# Mutations in a helical minibinder against a bacterial ATP-dependent zinc protease

The starting design is a 77-residue, three-helix minibinder modelled against a bacterial ATP-dependent zinc protease, whose sequence here may represent a single domain.

Target: MKRRRKPDLSLPVIGWREWVGLPLLSVDAIKVKVDSGARTSSLHAFHVERFRKEGGDFVRFQVHPLQRRSDVTIECVAPLLDYREIRSSNGAVTQRAVISTQLALLDELIDIELSLTRRDQMGFRMLLGREAIRSRFLVDSGLSYCDSSRRPAKRPRKGKSSGPEQT

Starting design: NKEVRRLARKLARNLKSARRYFRRVFKKHGAKAFFSLLSDKGDDFSIFLRQFFRSFEFIRKFAKKLAKAIKKAAKNQ

Backbone model:
Amino acid sequence: MKRRRKPDLSLPVIGWREWVGLPLLSVDAIKVKVDSGARTSSLHAFHVERFRKEGGDFVRFQVHPLQRRSDVTIECVAPLLDYREIRSSNGAVTQRAVISTQLALLDELIDIELSLTRRDQMGFRMLLGREAIRSRFLVDSGLSYCDSSRRPAKRPRKGKSSGPEQT
Amino acid sequence: NKEVRRLARKLARNLKSARRYFRRVFKKHGAKAFFSLLSDKGDDFSIFLRQFFRSFEFIRKFAKKLAKAIKKAAKNQ
């Protein structure tokens, strides 16, 4: 029997951007952009520090999951899976720590790899690579935030936000 | 019952994902190194324990949903 590559239309649909959870990093909600051009997902992390314990390698780092609220800082510890060298477009070579963790999206809990980067990636704290998506989700580039249960509550701003008073 | 089957399949997938995560970590670092963070009394212990609790609660919430759906299905037979 010849194997045919057809889309599995029974897979749940996500948009080009979503709110996701990273429960093994204590991140309840972080905004992610789908980046099918990247194999491995990436996360903007601060103060990345490697340490060893009982012969194992770990990293501690900080995540700022809300882009407009720098006062929200989450301290993270994760087992280090690997280090990878990444060349930027200007030829600079940087090393990135890669961790194994869990992604929560549409009530699915998915084992993923995350590279830790020191730079924002086009205004997103996290990019979701194709290894996290393939065989798990269909992507509709015209949709956003299909997992509505994960949106962080907006903090009211004086004179700026009035949901019922706006259309 | 369709809702019971749906939730059961999701719970099974979520447990399989958790199993794959721990298998990968234990293969890479050994179980001793991983559990040493759980026995540490410092800041890394507090962070790691909180992270574990959140992942565990995610799975527990699905188990509660399934239990409620089974109970409802039994009443409505």

Binder helix 1 runs along the target from Leu106–Asp111 to Pro79–Leu81. Helix 2 rests on target Phe51, Lys53 and Phe58, while helix 3 crosses target Glu75–Val77, Pro23–Asp28 and Gln102–Leu109.

All structures and outcomes come from computation, not experiment. Each round mutates the parent, the best design up to that point, and is compared with it.

## 1. Y21F/Q51S

Once Y21F/Q51S is considered, binding is expected to decrease. In binder helix 1, Phe21 keeps the packing of Tyr21 against target Leu24, Ser100 and Thr101. In helix 3, Ser51 retains a hydrogen bond to the target Leu24 backbone and adds one to Ser26, but loses the glutamine's hold on Leu25 and Val77. Neither mutation can be blamed separately.

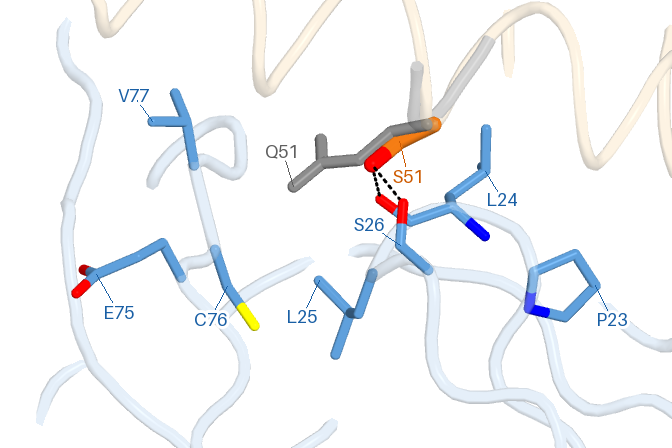
Q51S near target Leu24, Ser26 and Val77, with the old side chain gray, the new one orange and target residues blue. Only one of the repeated predictions is pictured each time, with dashes for its possible hydrogen bonds; the text follows the consensus of the predictions, so the two can differ.

## 2. N14D/D44E

Should the binder carry N14D/D44E, its predicted affinity falls sharply. In the parent, Asn14 of helix 1 hydrogen-bonds to the backbone of target Asp107 and Leu109, and Asp44 of helix 3 pairs with target Arg60. The variant cannot be placed reliably. Aspartate lacks asparagine's side-chain hydrogen-bond donor and brings negative charge to an acidic stretch, a plausible cause, although the longer Glu44 may contribute.

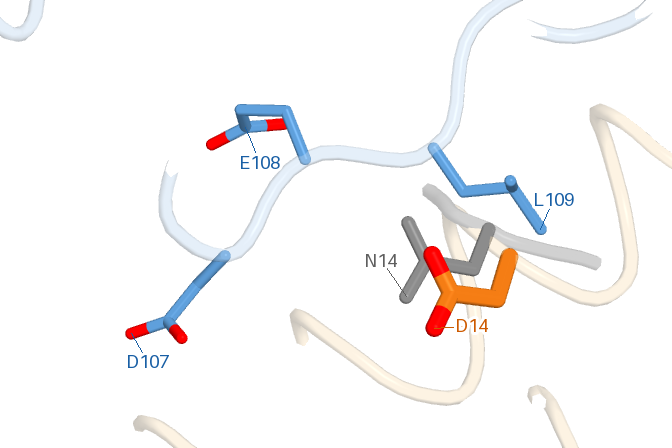
N14D beside target Asp107, Glu108 and Leu109.

## 3. R20E/F58M

Against the target, R20E/F58M makes for a worse predicted binder. Glu20 in helix 1 removes a like-charge approach to target Arg136 but grazes the acidic Asp111. Met58 in helix 3 meets target Ala104, Asp107 and Leu109 just as the phenylalanine does, though a flexible chain may cover this patch less well than a ring.

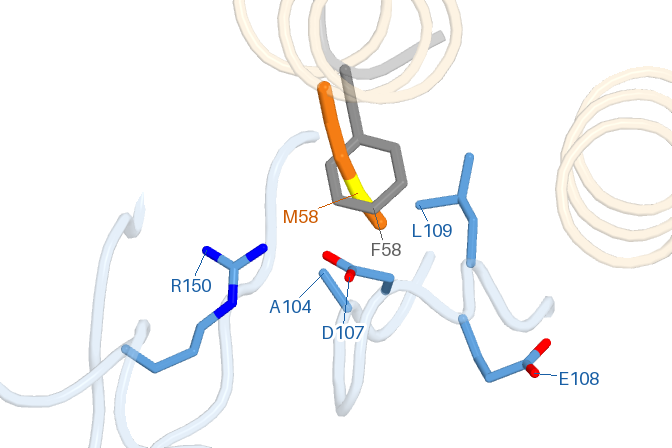
F58M with target Ala104, Asp107 and Leu109.

## 4. R13K/S55V

With R13K/S55V, binding is expected to stay about level, and the parent is kept. Lys13 in helix 1 preserves the salt bridge to target Glu108. Val55 in helix 3 trades the serine's hydrogen bond to target Gln102 for added packing on Pro23. Binder Ser17 now bonds to Gln102, which may compensate.

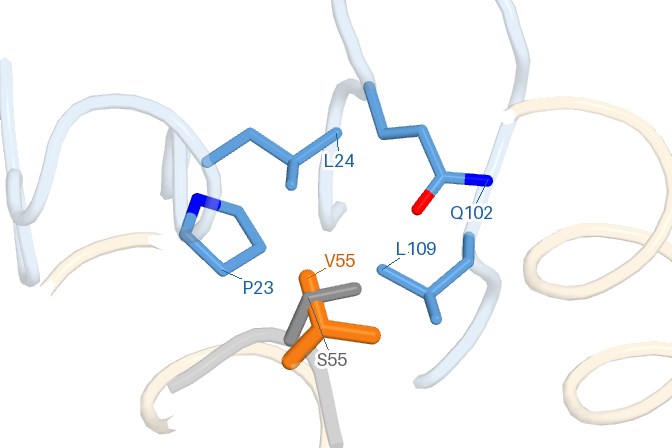
S55V among target Pro23, Leu24 and Gln102.

## 5. H29R/R54K

If the binder carries H29R/R54K, its affinity is predicted to fall. His29, late in helix 1, packs against target Gly56 and Asp57 and bonds to the backbone of Asp57 and Leu80, whereas Arg29 only brushes Gly55. Lys54 in helix 3 keeps the salt bridge to target Asp28 but loses contact with Pro23 and Ser26. Both sites seem to need a fit that positive charge alone cannot supply.

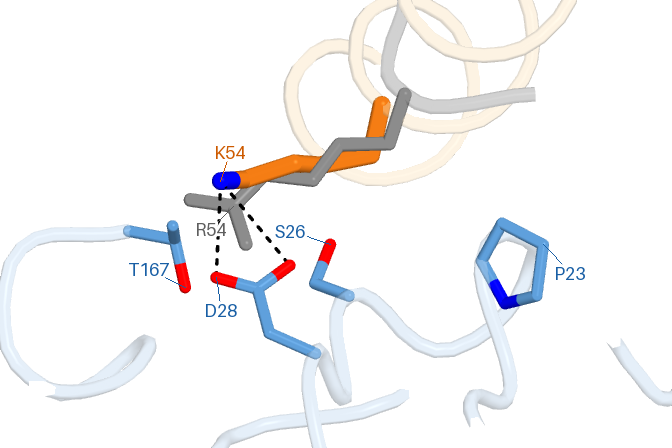
R54K with target Pro23, Ser26 and Asp28.

## 6. Q51G

Q51G makes for a better predicted binder and becomes the parent. Glycine gives up the glutamine's hydrogen bonds to the backbone of target Leu24 and Val77, leaving only marginal contact. Binder Phe48 gains packing on target Val77, while binder Phe34 leaves target Pro79. Removing the side chain may let helix 3 settle more comfortably. The serine of round 1 is also small, but it still occupies some space and comes with a second mutation.

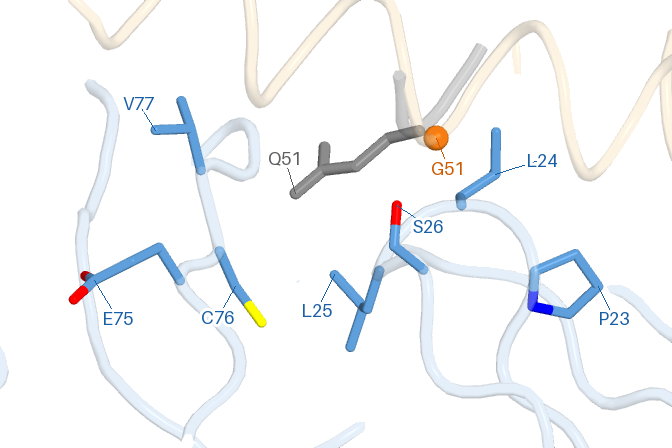
Q51G facing target Pro23–Ser26 and Glu75–Val77.

## 7. N14S/G51R

Once N14S/G51R is introduced, binding is expected to decrease greatly. No dependable bound arrangement emerges. Ser14 may be too short to reproduce the asparagine's bonds to the backbone of target Asp107 and Leu109. Arg51 puts a long, charged chain where glycine lies near target Pro23, Leu24 and Ser26, and could crowd the interface.

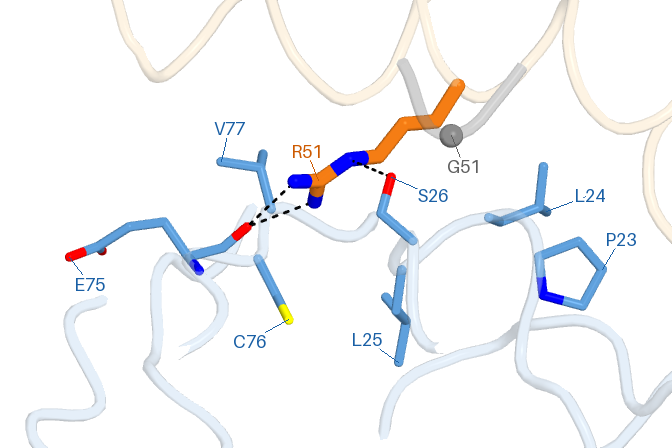
G51R near target Pro23, Leu24, Ser26 and Val77.

## 8. A33R/S55D

Should the binder carry A33R/S55D, its predicted affinity drops steeply. Ala33 of helix 2 sits against target Phe58, whereas Arg33 merely skims Glu54. Asp55 loses the hydrogen bond to target Gln102 and places a charge against Leu24, which is probably costly. Binder Val25 and Lys28 also disengage from target Pro79 and Leu81, respectively.

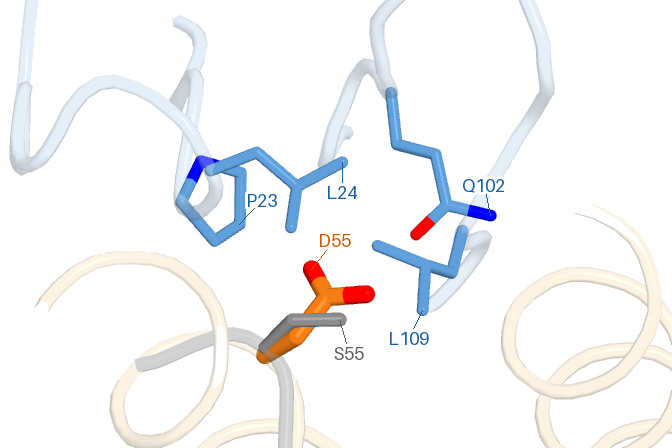
S55D next to target Leu24 and Gln102.

## 9. S17L

Against the target, S17L yields a worse predicted binder. Ser17 in helix 1 hydrogen-bonds to the backbone of target Leu109 and Asp111, while leucine makes only glancing contact with that strand. Binder Asn14 also loses its bond to the target Asp107 backbone, suggesting that the extra bulk disturbs neighbouring interactions.

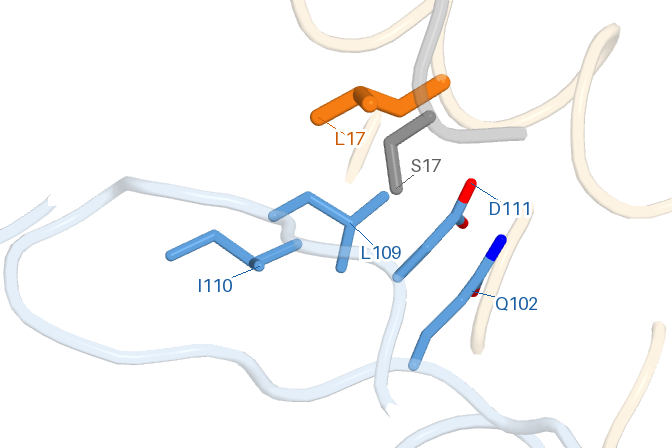
S17L along target Leu109, Ile110 and Asp111.

## 10. D40N/S55T

For D40N/S55T, binding is expected to remain about level, so the parent stands. In the binder loop after helix 2, Asn40 packs on target Lys53, which the aspartate scarcely reaches. Thr55 touches target Leu24 and Gln102 only lightly, and binder Ser17 again takes up bonding to Gln102. The Ser55 hydrogen bond therefore appears dispensable.

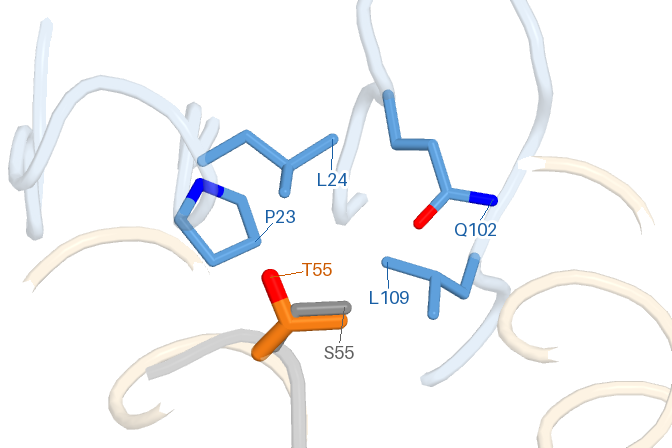
S55T with target Pro23, Leu24, Gln102 and Leu109.

## 11. F34L/K65Q

With F34L/K65Q, the binder's affinity is predicted to fall. Leu34 in helix 2 packs on target Phe58 more closely than the phenylalanine does. However, Gln65 in helix 3 forfeits the lysine's salt bridge to target Asp107, and binder Phe48 loses target Val77. The lost charge pair is a plausible cause, though it is not tested alone.

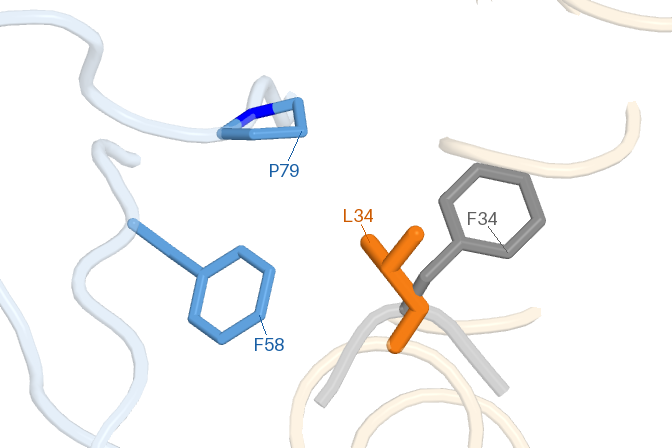
F34L near target Phe58 and Pro79.

## 12. H29N/F62V

H29N/F62V makes for a better predicted binder and replaces the parent. Asn29 keeps the packing on target Gly56 and the bond to the Asp57 backbone, but loses that to Leu80. Val62 in helix 3 touches target Asp107, as the phenylalanine does. Elsewhere, binder Asn14, Phe34 and Arg50 gain contacts with target Glu108, Pro79 and Glu75, respectively. The smaller residues may allow better seating, but their contributions cannot be separated.

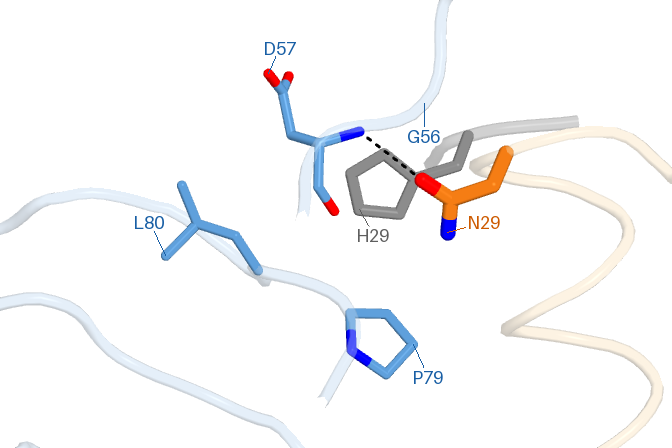
H29N beside target Gly56, Asp57 and Leu80.

## 13. S17A

Once S17A is considered, binding is expected to stay about level, and the parent is retained. Alanine loses the serine's hydrogen bonds to target Gln102 and Asp111 but still packs on Leu109. Set beside the leucine result, this suggests that small size matters more than the hydroxyl.

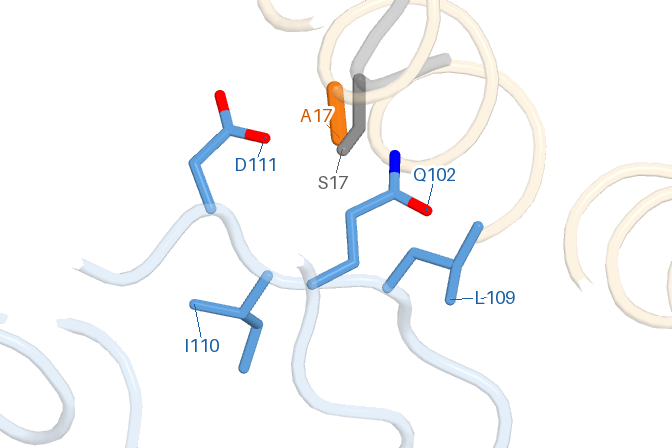
S17A with target Gln102, Leu109 and Asp111.

## 14. N14L/L37F

Should the binder carry N14L/L37F, its predicted affinity falls substantially. Leu14 still packs on target Leu109 but cannot make the asparagine's side-chain hydrogen bonds, and binder Lys10 loses its bond to the target Leu106 backbone. In helix 2, Phe37 keeps target Phe58 while exchanging Phe51 for Lys53. A loosened helix 1 is a likely contributor, although the larger ring may also matter.

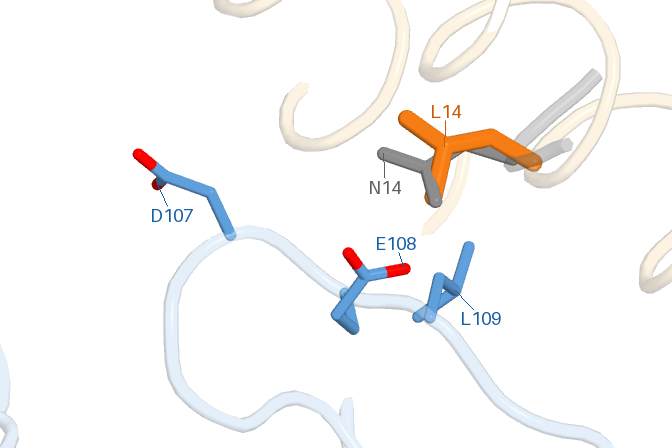
N14L against target Asp107, Glu108 and Leu109.

## 15. N14V/S17Y

Against the target, N14V/S17Y gives a worse predicted binder. Val14 retains only packing on target Leu109, and binder Lys10 again loses target Leu106. Tyr17 rests on target Ile110 instead of bonding to Gln102 and Asp111. Nonpolar contact apparently cannot replace this polar network.

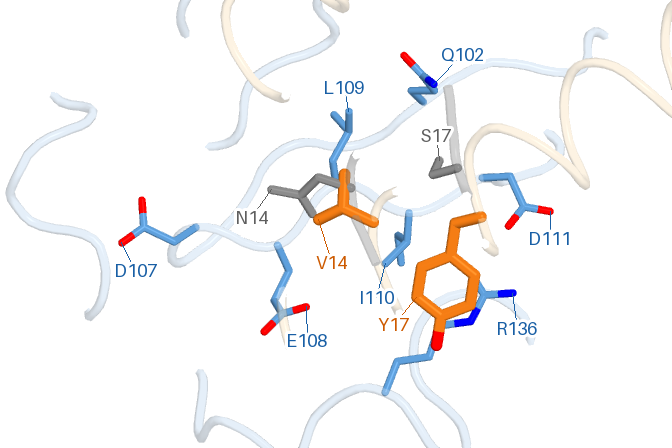
S17Y and N14V along target Gln102 and Asp107–Asp111.

## 16. D40N

With D40N alone, binding is expected to hold about level, leaving the parent in place. Here binder Asp40 forms a salt bridge with target Lys53, while Asn40 has no persistent partner. This loop charge pair seems to add little, consistent with round 10.

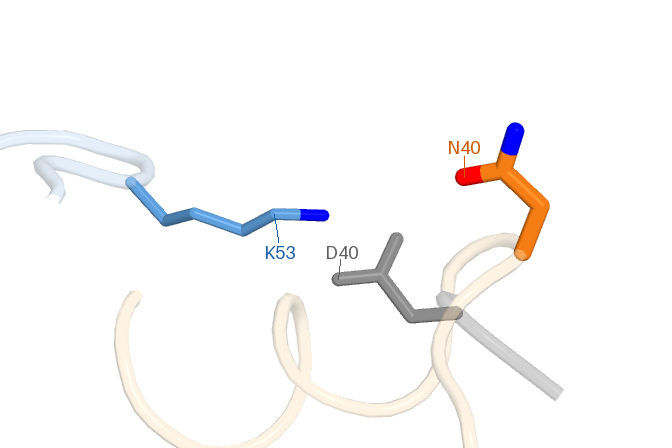
D40N near target Lys53.

## 17. F52I/S55M

If the binder carries F52I/S55M, its affinity is predicted to rise, and this variant becomes the parent. In helix 3, Ile52 largely withdraws from target Leu24, on which the phenylalanine packs. Met55 packs on both target Leu24 and Gln102, replacing the serine's hydrogen bond. Its long, uncharged chain may span this surface better than valine, threonine or aspartate, though Ile52 may share the credit.

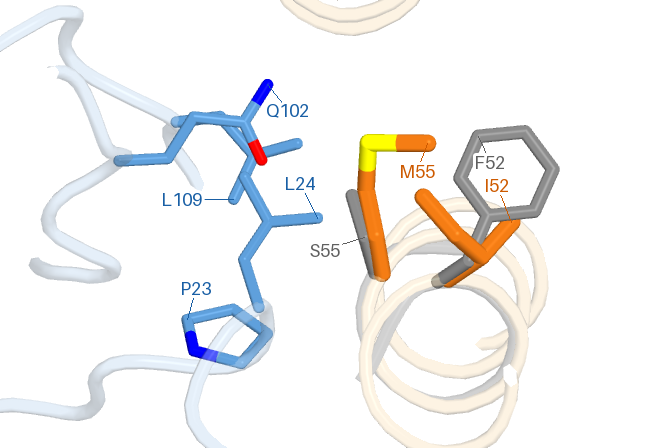
S55M and F52I around target Pro23, Leu24, Gln102 and Leu109.

## 18. S17Y/S36K

S17Y/S36K makes for a worse predicted binder. Tyr17 keeps a backbone hydrogen bond to target Gln102 but loses the serine's side-chain bonds to Gln102 and Asp111, and binder Arg20 approaches the like-charged target Arg136. Lys36 in helix 2 packs on target Lys53 and Glu54, as serine does. Bulk at position 17 is the likelier cause, given rounds 9 and 15.

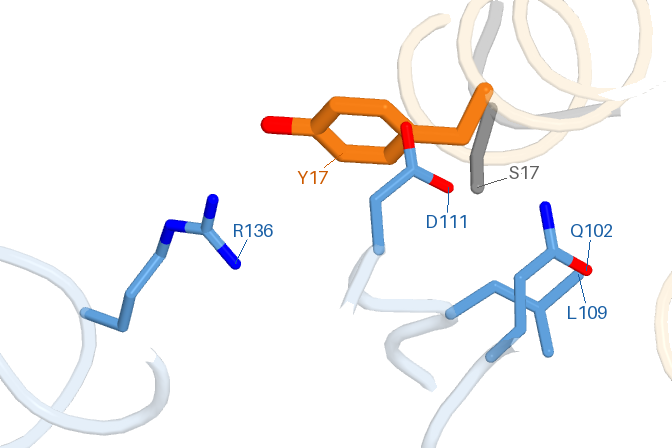
S17Y with target Gln102, Leu109, Asp111 and Arg136.

## The best design and what the predictions favor

The best design, from round 17, carries H29N/Q51G/F52I/S55M/F62V. It is predicted to bind far better than the starting design, with a confidently modelled interface.

Final design: NKEVRRLARKLARNLKSARRYFRRVFKKNGAKAFFSLLSDKGDDFSIFLRGIFRMFEFIRKVAKKLAKAIKKAAKNQ

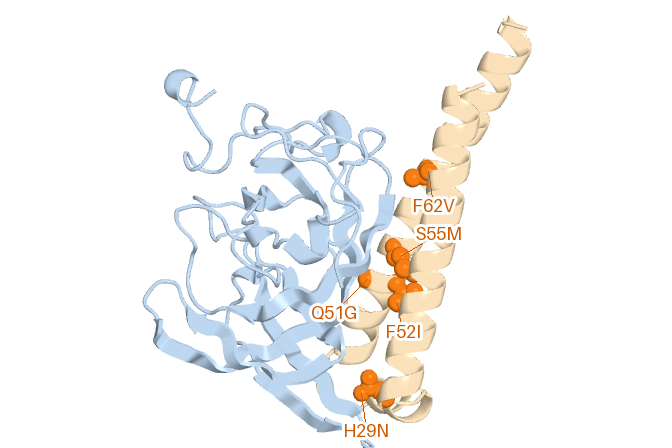
The final complex, with the target pale blue, the binder pale orange and side chains that differ from the start as orange spheres.

On binder helix 1, the predictions favor Asn14, whose amide bonds to the backbone of target Asp107 and Leu109. Every variant replacing it fares worse, although each has a second mutation. Position 17 favors a small residue, serine or alanine, and position 29 a compact polar one that reaches the target Asp57 backbone.

On helices 2 and 3, the favored design keeps binder Ala33, Phe34 and Leu37 against target Phe58, and binder Phe58 over target Leu109. Near target Leu24, it combines glycine at binder position 51 with Ile52 and Met55; only the glycine's benefit is shown in isolation. It also retains salt bridges from binder Arg13, Asp44, Arg54 and Lys65 to target Glu108, Arg60, Asp28 and Asp107, respectively, while the charge at binder position 40 appears optional.

The predictions argue against bulk at binder position 17 and, on the weaker evidence of paired mutations, against arginine at 29, 33 or 51 and aspartate at 14 or 55.